A binder for this site has to cover nonpolar side chains on a helix, accommodate the charges of both signs around them, and deal with the exposed backbone of a neighboring loop. The site belongs to a YhbY family RNA-binding protein from Spirochaetota, and our binder is a nanobody. All the structures here are modeled, so every effect on binding is a prediction and not a measurement.

Here is the target: MDLTSTQRSFLTKLAHEVQPVVMLGKAGLTDQVIAALSQALEDHELVKMRFQGFKDEKRALAITAGERSSAVLVRLLGNNAVYFRVSSDPDKRKIRLPRG

And here is the starting nanobody: QWQLVESGGGLVQAGGSLRLSCTASGRISSFGLMGWYRQTAGNEREWVAYIIRGGIKNYADSVKGRFTISRDNAKNTVYLQMNSLKPEDTAVYYCAAVPASSGSYSGKTAFFSWGQGTPVTVSS

Backbone model:
Amino acid sequence: MDLTSTQRSFLTKLAHEVQPVVMLGKAGLTDQVIAALSQALEDHELVKMRFQGFKDEKRALAITAGERSSAVLVRLLGNNAVYFRVSSDPDKRKIRLPRG
Amino acid sequence: QWQLVESGGGLVQAGGSLRLSCTASGRISSFGLMGWYRQTAGNEREWVAYIIRGGIKNYADSVKGRFTISRDNAKNTVYLQMNSLKPEDTAVYYCAAVPASSGSYSGKTAFFSWGQGTPVTVSS
């Protein structure tokens, strides 16, 4: 899924209020981290993952986590990566992307 | 411009071993992460392993203890040593890489590159 610049800006603004609920530690992108990220995306659609390490590899790990969780990487700023994925449960869908 | 070229696939009996290689060729930037995925017919690609430039590795649970990933950063090459192979390891194996970014970040487009794949068949 690819976001328009309008959609990306919209999600970035919403993410200011999101607390990180997934932590990526020194072990990297384990199956447990990906499972936690995927569950959080299913429940909340817009999720912040916090890096607790890494320097030159953060961007590559953030991109990989998006690929492995079938989520769009919205933004990486400092130690926080923001992801978006539409919930498969219609009752959990709360975020309406702007058109265009 | 650069391409990922996998090699080392083939036919092997259960319990055997294969070593896959993947080399980036062409105009090459540095890679923050290289890894392997695999795909059986009618199914989505399944992540197998990755290794980052700093050396941290992760493996899918289904291959832990049997597969080892490594990289040679000077050659832009990633390897997958596959031991104790089982018929369920039969798949087309794809190399994947994420280039080191020049500092810009958008998340707008996936920065994964994929190879053409190398088939692995494990007979019982």

Numbering runs sequentially along each chain, without an antibody scheme. At the start, binder L33, V98 and F112 lie against the target helix that carries A60, I63 and T64, while binder Y50 and N58 hydrogen-bond to the target's loop backbone around L29. Each variant is compared with the parent sequence, meaning the best design so far.

We begin in CDR1 with L33H, replacing a leucine that rests on target T64. This variant is expected to be a much weaker binder. The model cannot place it reliably, so we have no new contacts to inspect. A flat, polar imidazole may be a poor substitute for leucine against this helix. L33 stays.

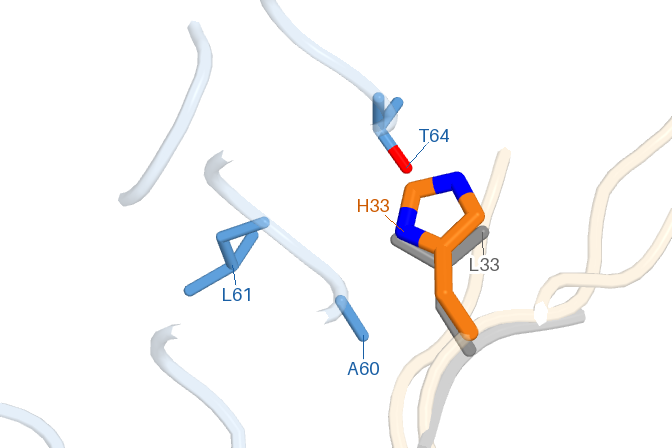
L33H near target A60, L61 and T64, with the variant laid onto the earlier pose; old side chains are gray, new ones orange and target residues blue. The close-ups each come from a single predicted structure, whose polar contacts are dashed; some don't hold up in repeat predictions, and the text doesn't count them.

Next door, G32D puts a carboxylate on a glycine that only grazes target E57 and A60. The predicted effect is positive, and D32 enters the parent sequence. The aspartate brushes the same residues and target D56, while binder N58 loses its hydrogen bond to the target's L29 backbone. These contacts do not explain the gain, although replacing a flexible glycine might steady CDR1.

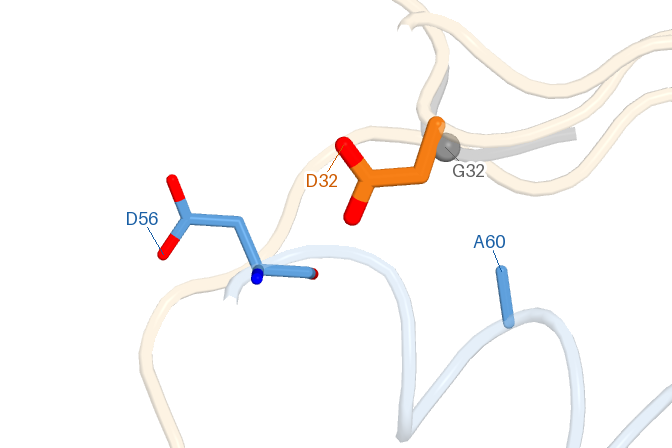
G32D, with target D56 and A60.

In CDR2, R53H replaces an arginine in marginal contact with target D56 and E57. By the model, this variant is far less likely to bind, and we keep R53. No dependable complex emerges. Both target residues are acidic, so arginine may supply an attraction at a distance that a mostly neutral histidine cannot.

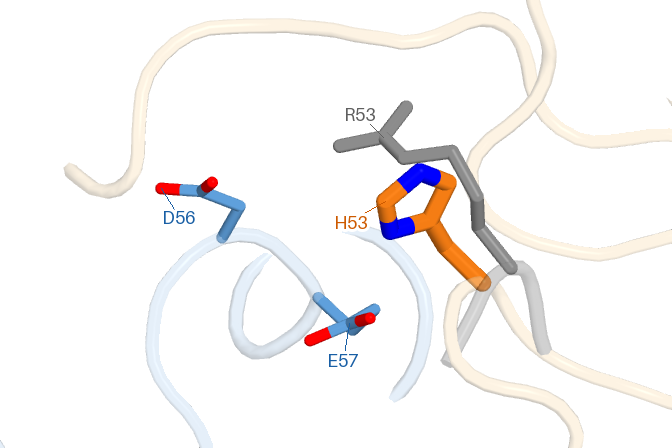
R53H laid onto the earlier pose, beside target D56 and E57.

N58D changes a CDR2 asparagine that hydrogen-bonds to the backbone of target A27 and leans on L29. The predicted effect is strongly negative, so N58 remains. The variant's placement is uncertain, but aspartate lacks the amide's hydrogen-bond donor and would bring negative charge toward backbone carbonyls and target D31. Either could be costly.

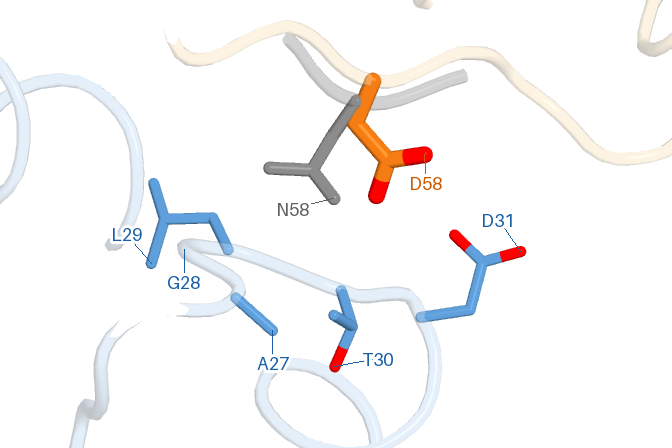
N58D, with target A27, G28, L29, T30 and D31.

Back in CDR1, L33I swaps the leucine, now touching target A60 and T64, for its isomer. We expect a far weaker binder, and again retain L33. There is no trustworthy structure to read. Since histidine and isoleucine both fare badly, the position probably depends on leucine's shape, with hydrophobicity alone being insufficient.

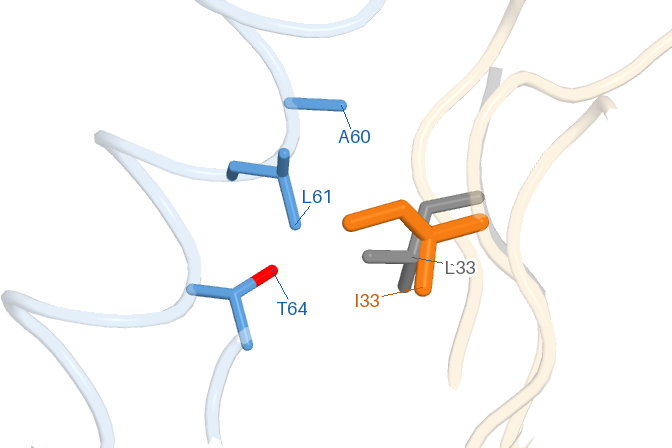
L33I, with target A60, L61 and T64.

I52L makes the reverse swap in CDR2, where isoleucine sits against target F54, E57 and L61. This variant is expected to be a stronger binder, and it becomes the parent sequence. Leucine keeps E57 and L61 but leaves F54. Elsewhere, binder Y37 meets target R68, and binder Y105 gains a hydrogen bond to the target's L73 backbone. Binder L33 comes off target T64, and the backbone of binder G54 loses its bond to target E57. The different branching may let the whole interface settle more favorably.

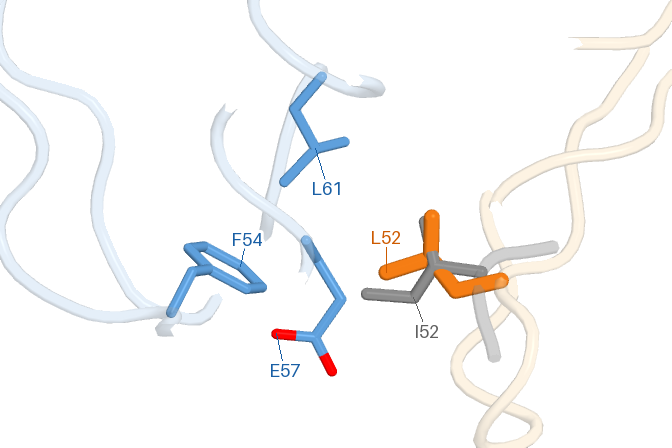
I52L, with target F54, E57 and L61.

Now to CDR3, where Y105S removes the tyrosine that lies on target L73 and bonds to its backbone. The predicted effect is neutral, and the parent sequence stands. Serine finds no lasting partner, and binder Y37 loses touch with target R68. Apparently the tyrosine's contacts add little overall.

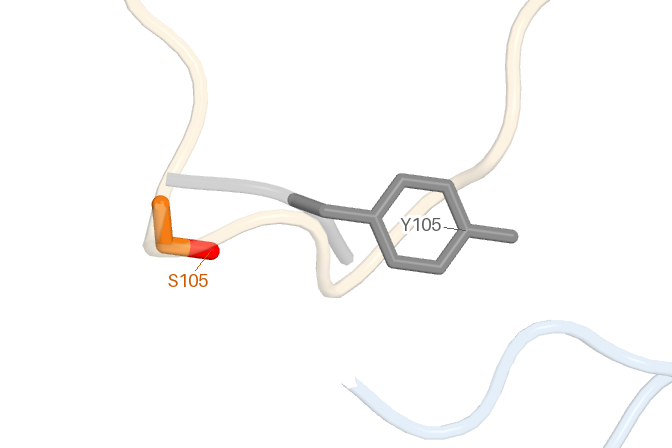
Y105S, with the old binder laid onto the new pose and no target residue near enough to draw.

V98I enlarges a CDR3 valine nestled against target A60 and I63. The model finds this variant about as likely to bind, so V98 stays. Isoleucine touches the same residues, suggesting that there is room for the extra carbon but no reward for it.

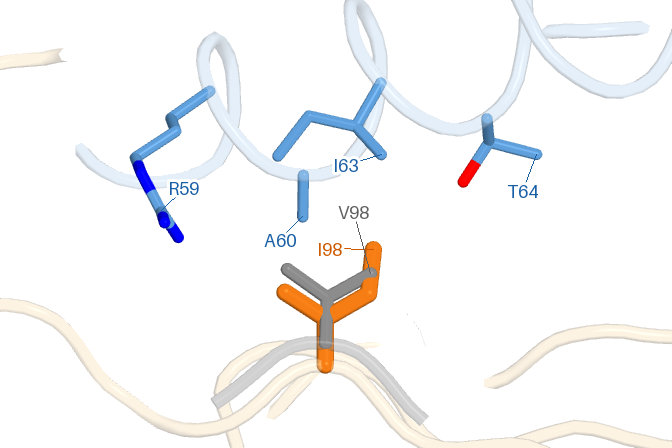
V98I, with target R59, A60, I63 and T64.

K108R, also in CDR3, replaces a lysine that has no persistent contact with the target. Predicted binding hardly moves, and the replacement is not kept. Arginine is equally unengaged, which probably explains the indifference. Binder Y105 loses its bond to the target's L73 backbone and binder A110 leaves target I63, at no evident cost.

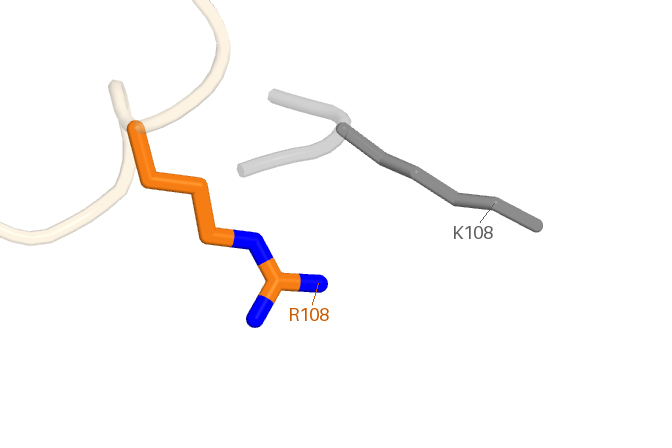
K108R, with the old binder laid onto the new pose and no target residue within drawing range.

I56R puts a long, positive side chain in CDR2, where isoleucine just skims target F54. The variant is expected to be a much stronger binder, and R56 joins D32 and L52 in the parent sequence. The arginine lies along target E57 and forms a salt bridge with it. Binder L33 regains target T64, while the bond from binder Y105 to target L73 and the contact of binder A110 with target I63 disappear. The likeliest reason for the gain is that an underused hydrophobic group gives way to a complementary charge.

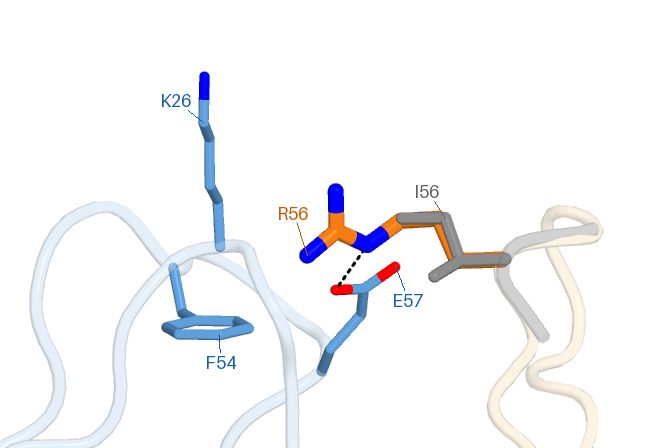
I56R, with target K26, F54 and E57.

Y50F takes the hydroxyl off a CDR2 tyrosine that bonds to the backbone of target L29 and presses against L29 and L61. Binding becomes far less likely, by the model, so Y50 is retained. Phenylalanine still touches both leucines and adds target T64. Binder R56 even reaches target F54 and bonds to the K26 backbone, and binder N58 meets target G28. None of this seems to repay the lost hydrogen bond, perhaps because a backbone polar group is left covered without a partner.

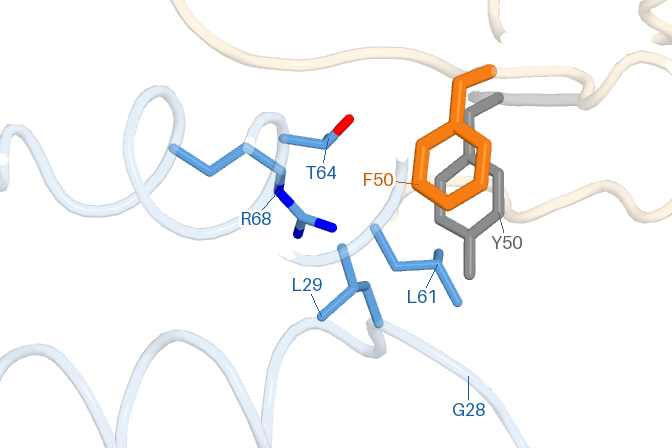
Y50F, with target G28, L29, L61, T64 and R68.

G54S adds a small polar side chain to a CDR2 glycine that no longer holds onto the target. We expect neither a stronger nor a weaker binder, and G54 stays. Serine does hydrogen-bond to target E57, but that bond may only offset the ones both groups would otherwise make with water.

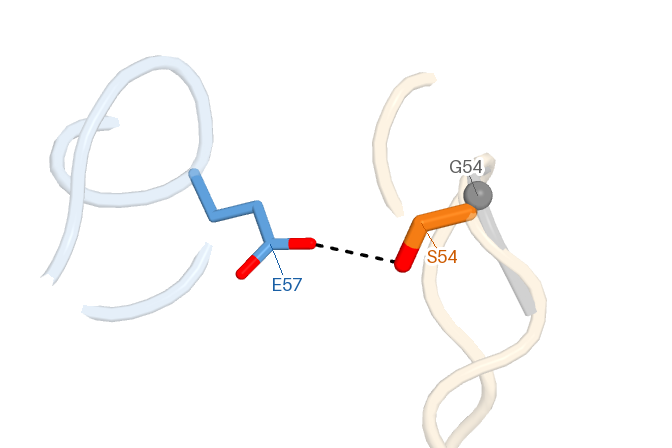
G54S, with target E57.

Y105I revisits the CDR3 tyrosine, which now simply rests on target L73. The predicted effect is negligible, leaving the parent sequence as it is. Isoleucine makes no consistent contact, which again suggests that this packing is dispensable.

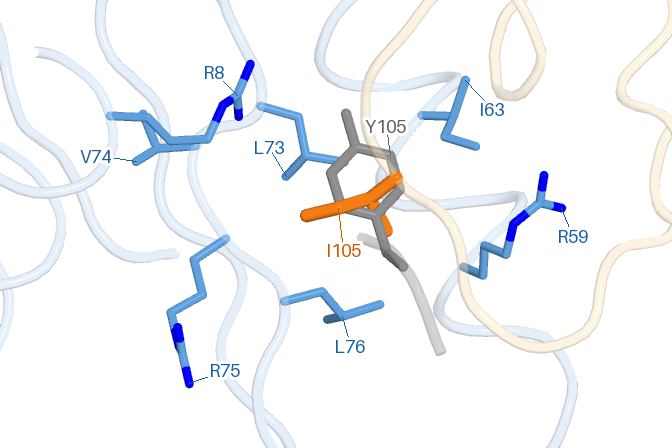
Y105I, with target R8, R59, I63, L73, V74, R75 and L76.

Y105S then removes the same ring from target L73, this time with binder R56 present. The variant is about as likely to bind as the parent sequence, by the model, and is set aside. Serine again has no stable partner, so the interface appears to draw its strength from elsewhere.

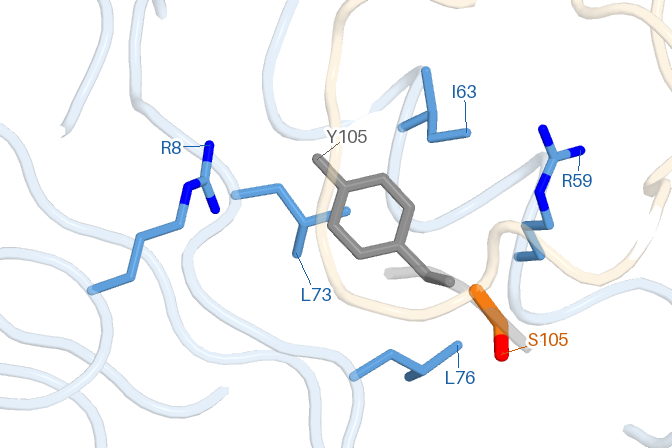
Y105S, with target R8, R59, I63, L73 and L76.

Y105T offers a small, branched alcohol in place of that ring on target L73. Expected binding is essentially unchanged, and tyrosine stays. Threonine touches target R59 and L76 instead. With such different side chains performing alike, the position looks permissive.

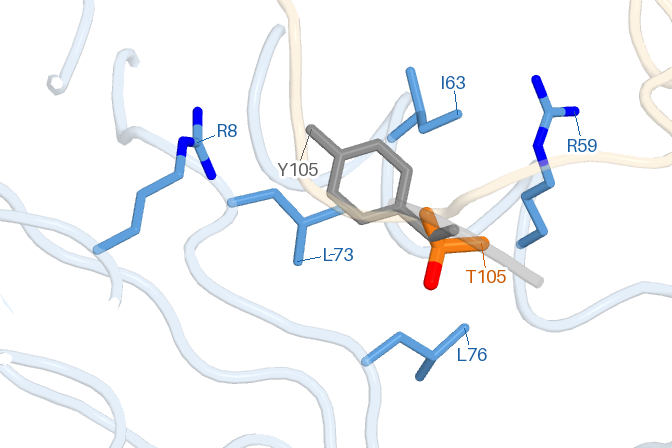
Y105T, with target R8, R59, I63, L73 and L76.

G107L adds bulk to a CDR3 glycine in faint contact with target R8. The predicted effect is neither positive nor negative, so G107 remains. Leucine settles against target L73 and R75, but this patch may be too peripheral for extra packing to matter.

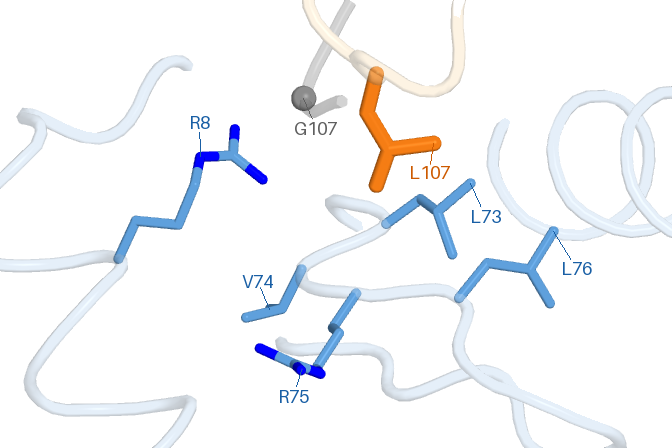
G107L, with target R8, L73, V74, R75 and L76.

The best design overall is G32D+I52L+I56R, which has a confidently modeled interface and is expected to be a much stronger binder than the starting nanobody. In this complex, binder D32 forms a salt bridge with target R59. That pairing is not seen when G32D first appears, so it is only a tentative explanation for that step.

Here is its sequence: QWQLVESGGGLVQAGGSLRLSCTASGRISSFDLMGWYRQTAGNEREWVAYILRGGRKNYADSVKGRFTISRDNAKNTVYLQMNSLKPEDTAVYYCAAVPASSGSYSGKTAFFSWGQGTPVTVSS

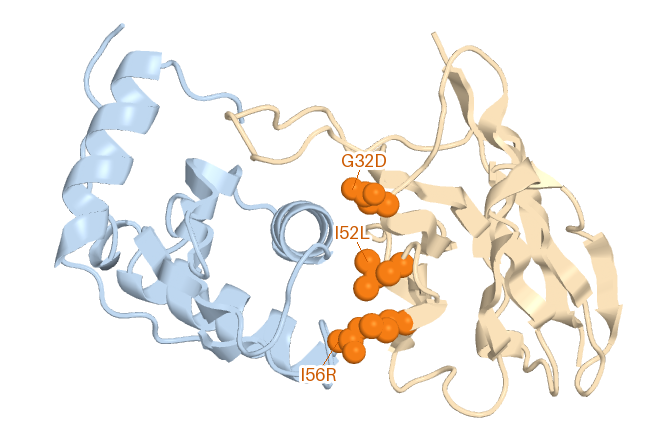
The whole final complex, with the target pale blue, the binder pale orange and the side chains of G32D+I52L+I56R as orange spheres.

So what does this target want from a binder? At its loop, the predictions favor neutral hydrogen-bonding groups: the hydroxyl of binder Y50 for the backbone of target L29, and the amide of binder N58 for that of A27. On the helix they favor a particular nonpolar shape, with leucine preferred to isoleucine at binder positions 33 and 52. Binder V98, for which isoleucine serves equally well, extends that cover, as do the untested aromatics Y37, W47, F112 and W114. Around this core they favor complementary charges, above all binder R56 against target E57, along with binder R53 near target D56 and E57 and probably binder D32 against target R59.

The replacements to avoid, by the model, are those that strip the hydroxyl from binder Y50, make N58 acidic, reshape L33 or trade R53 for histidine. Those tried at binder positions 54, 105, 107 and 108 make little predicted difference, even when they add a contact.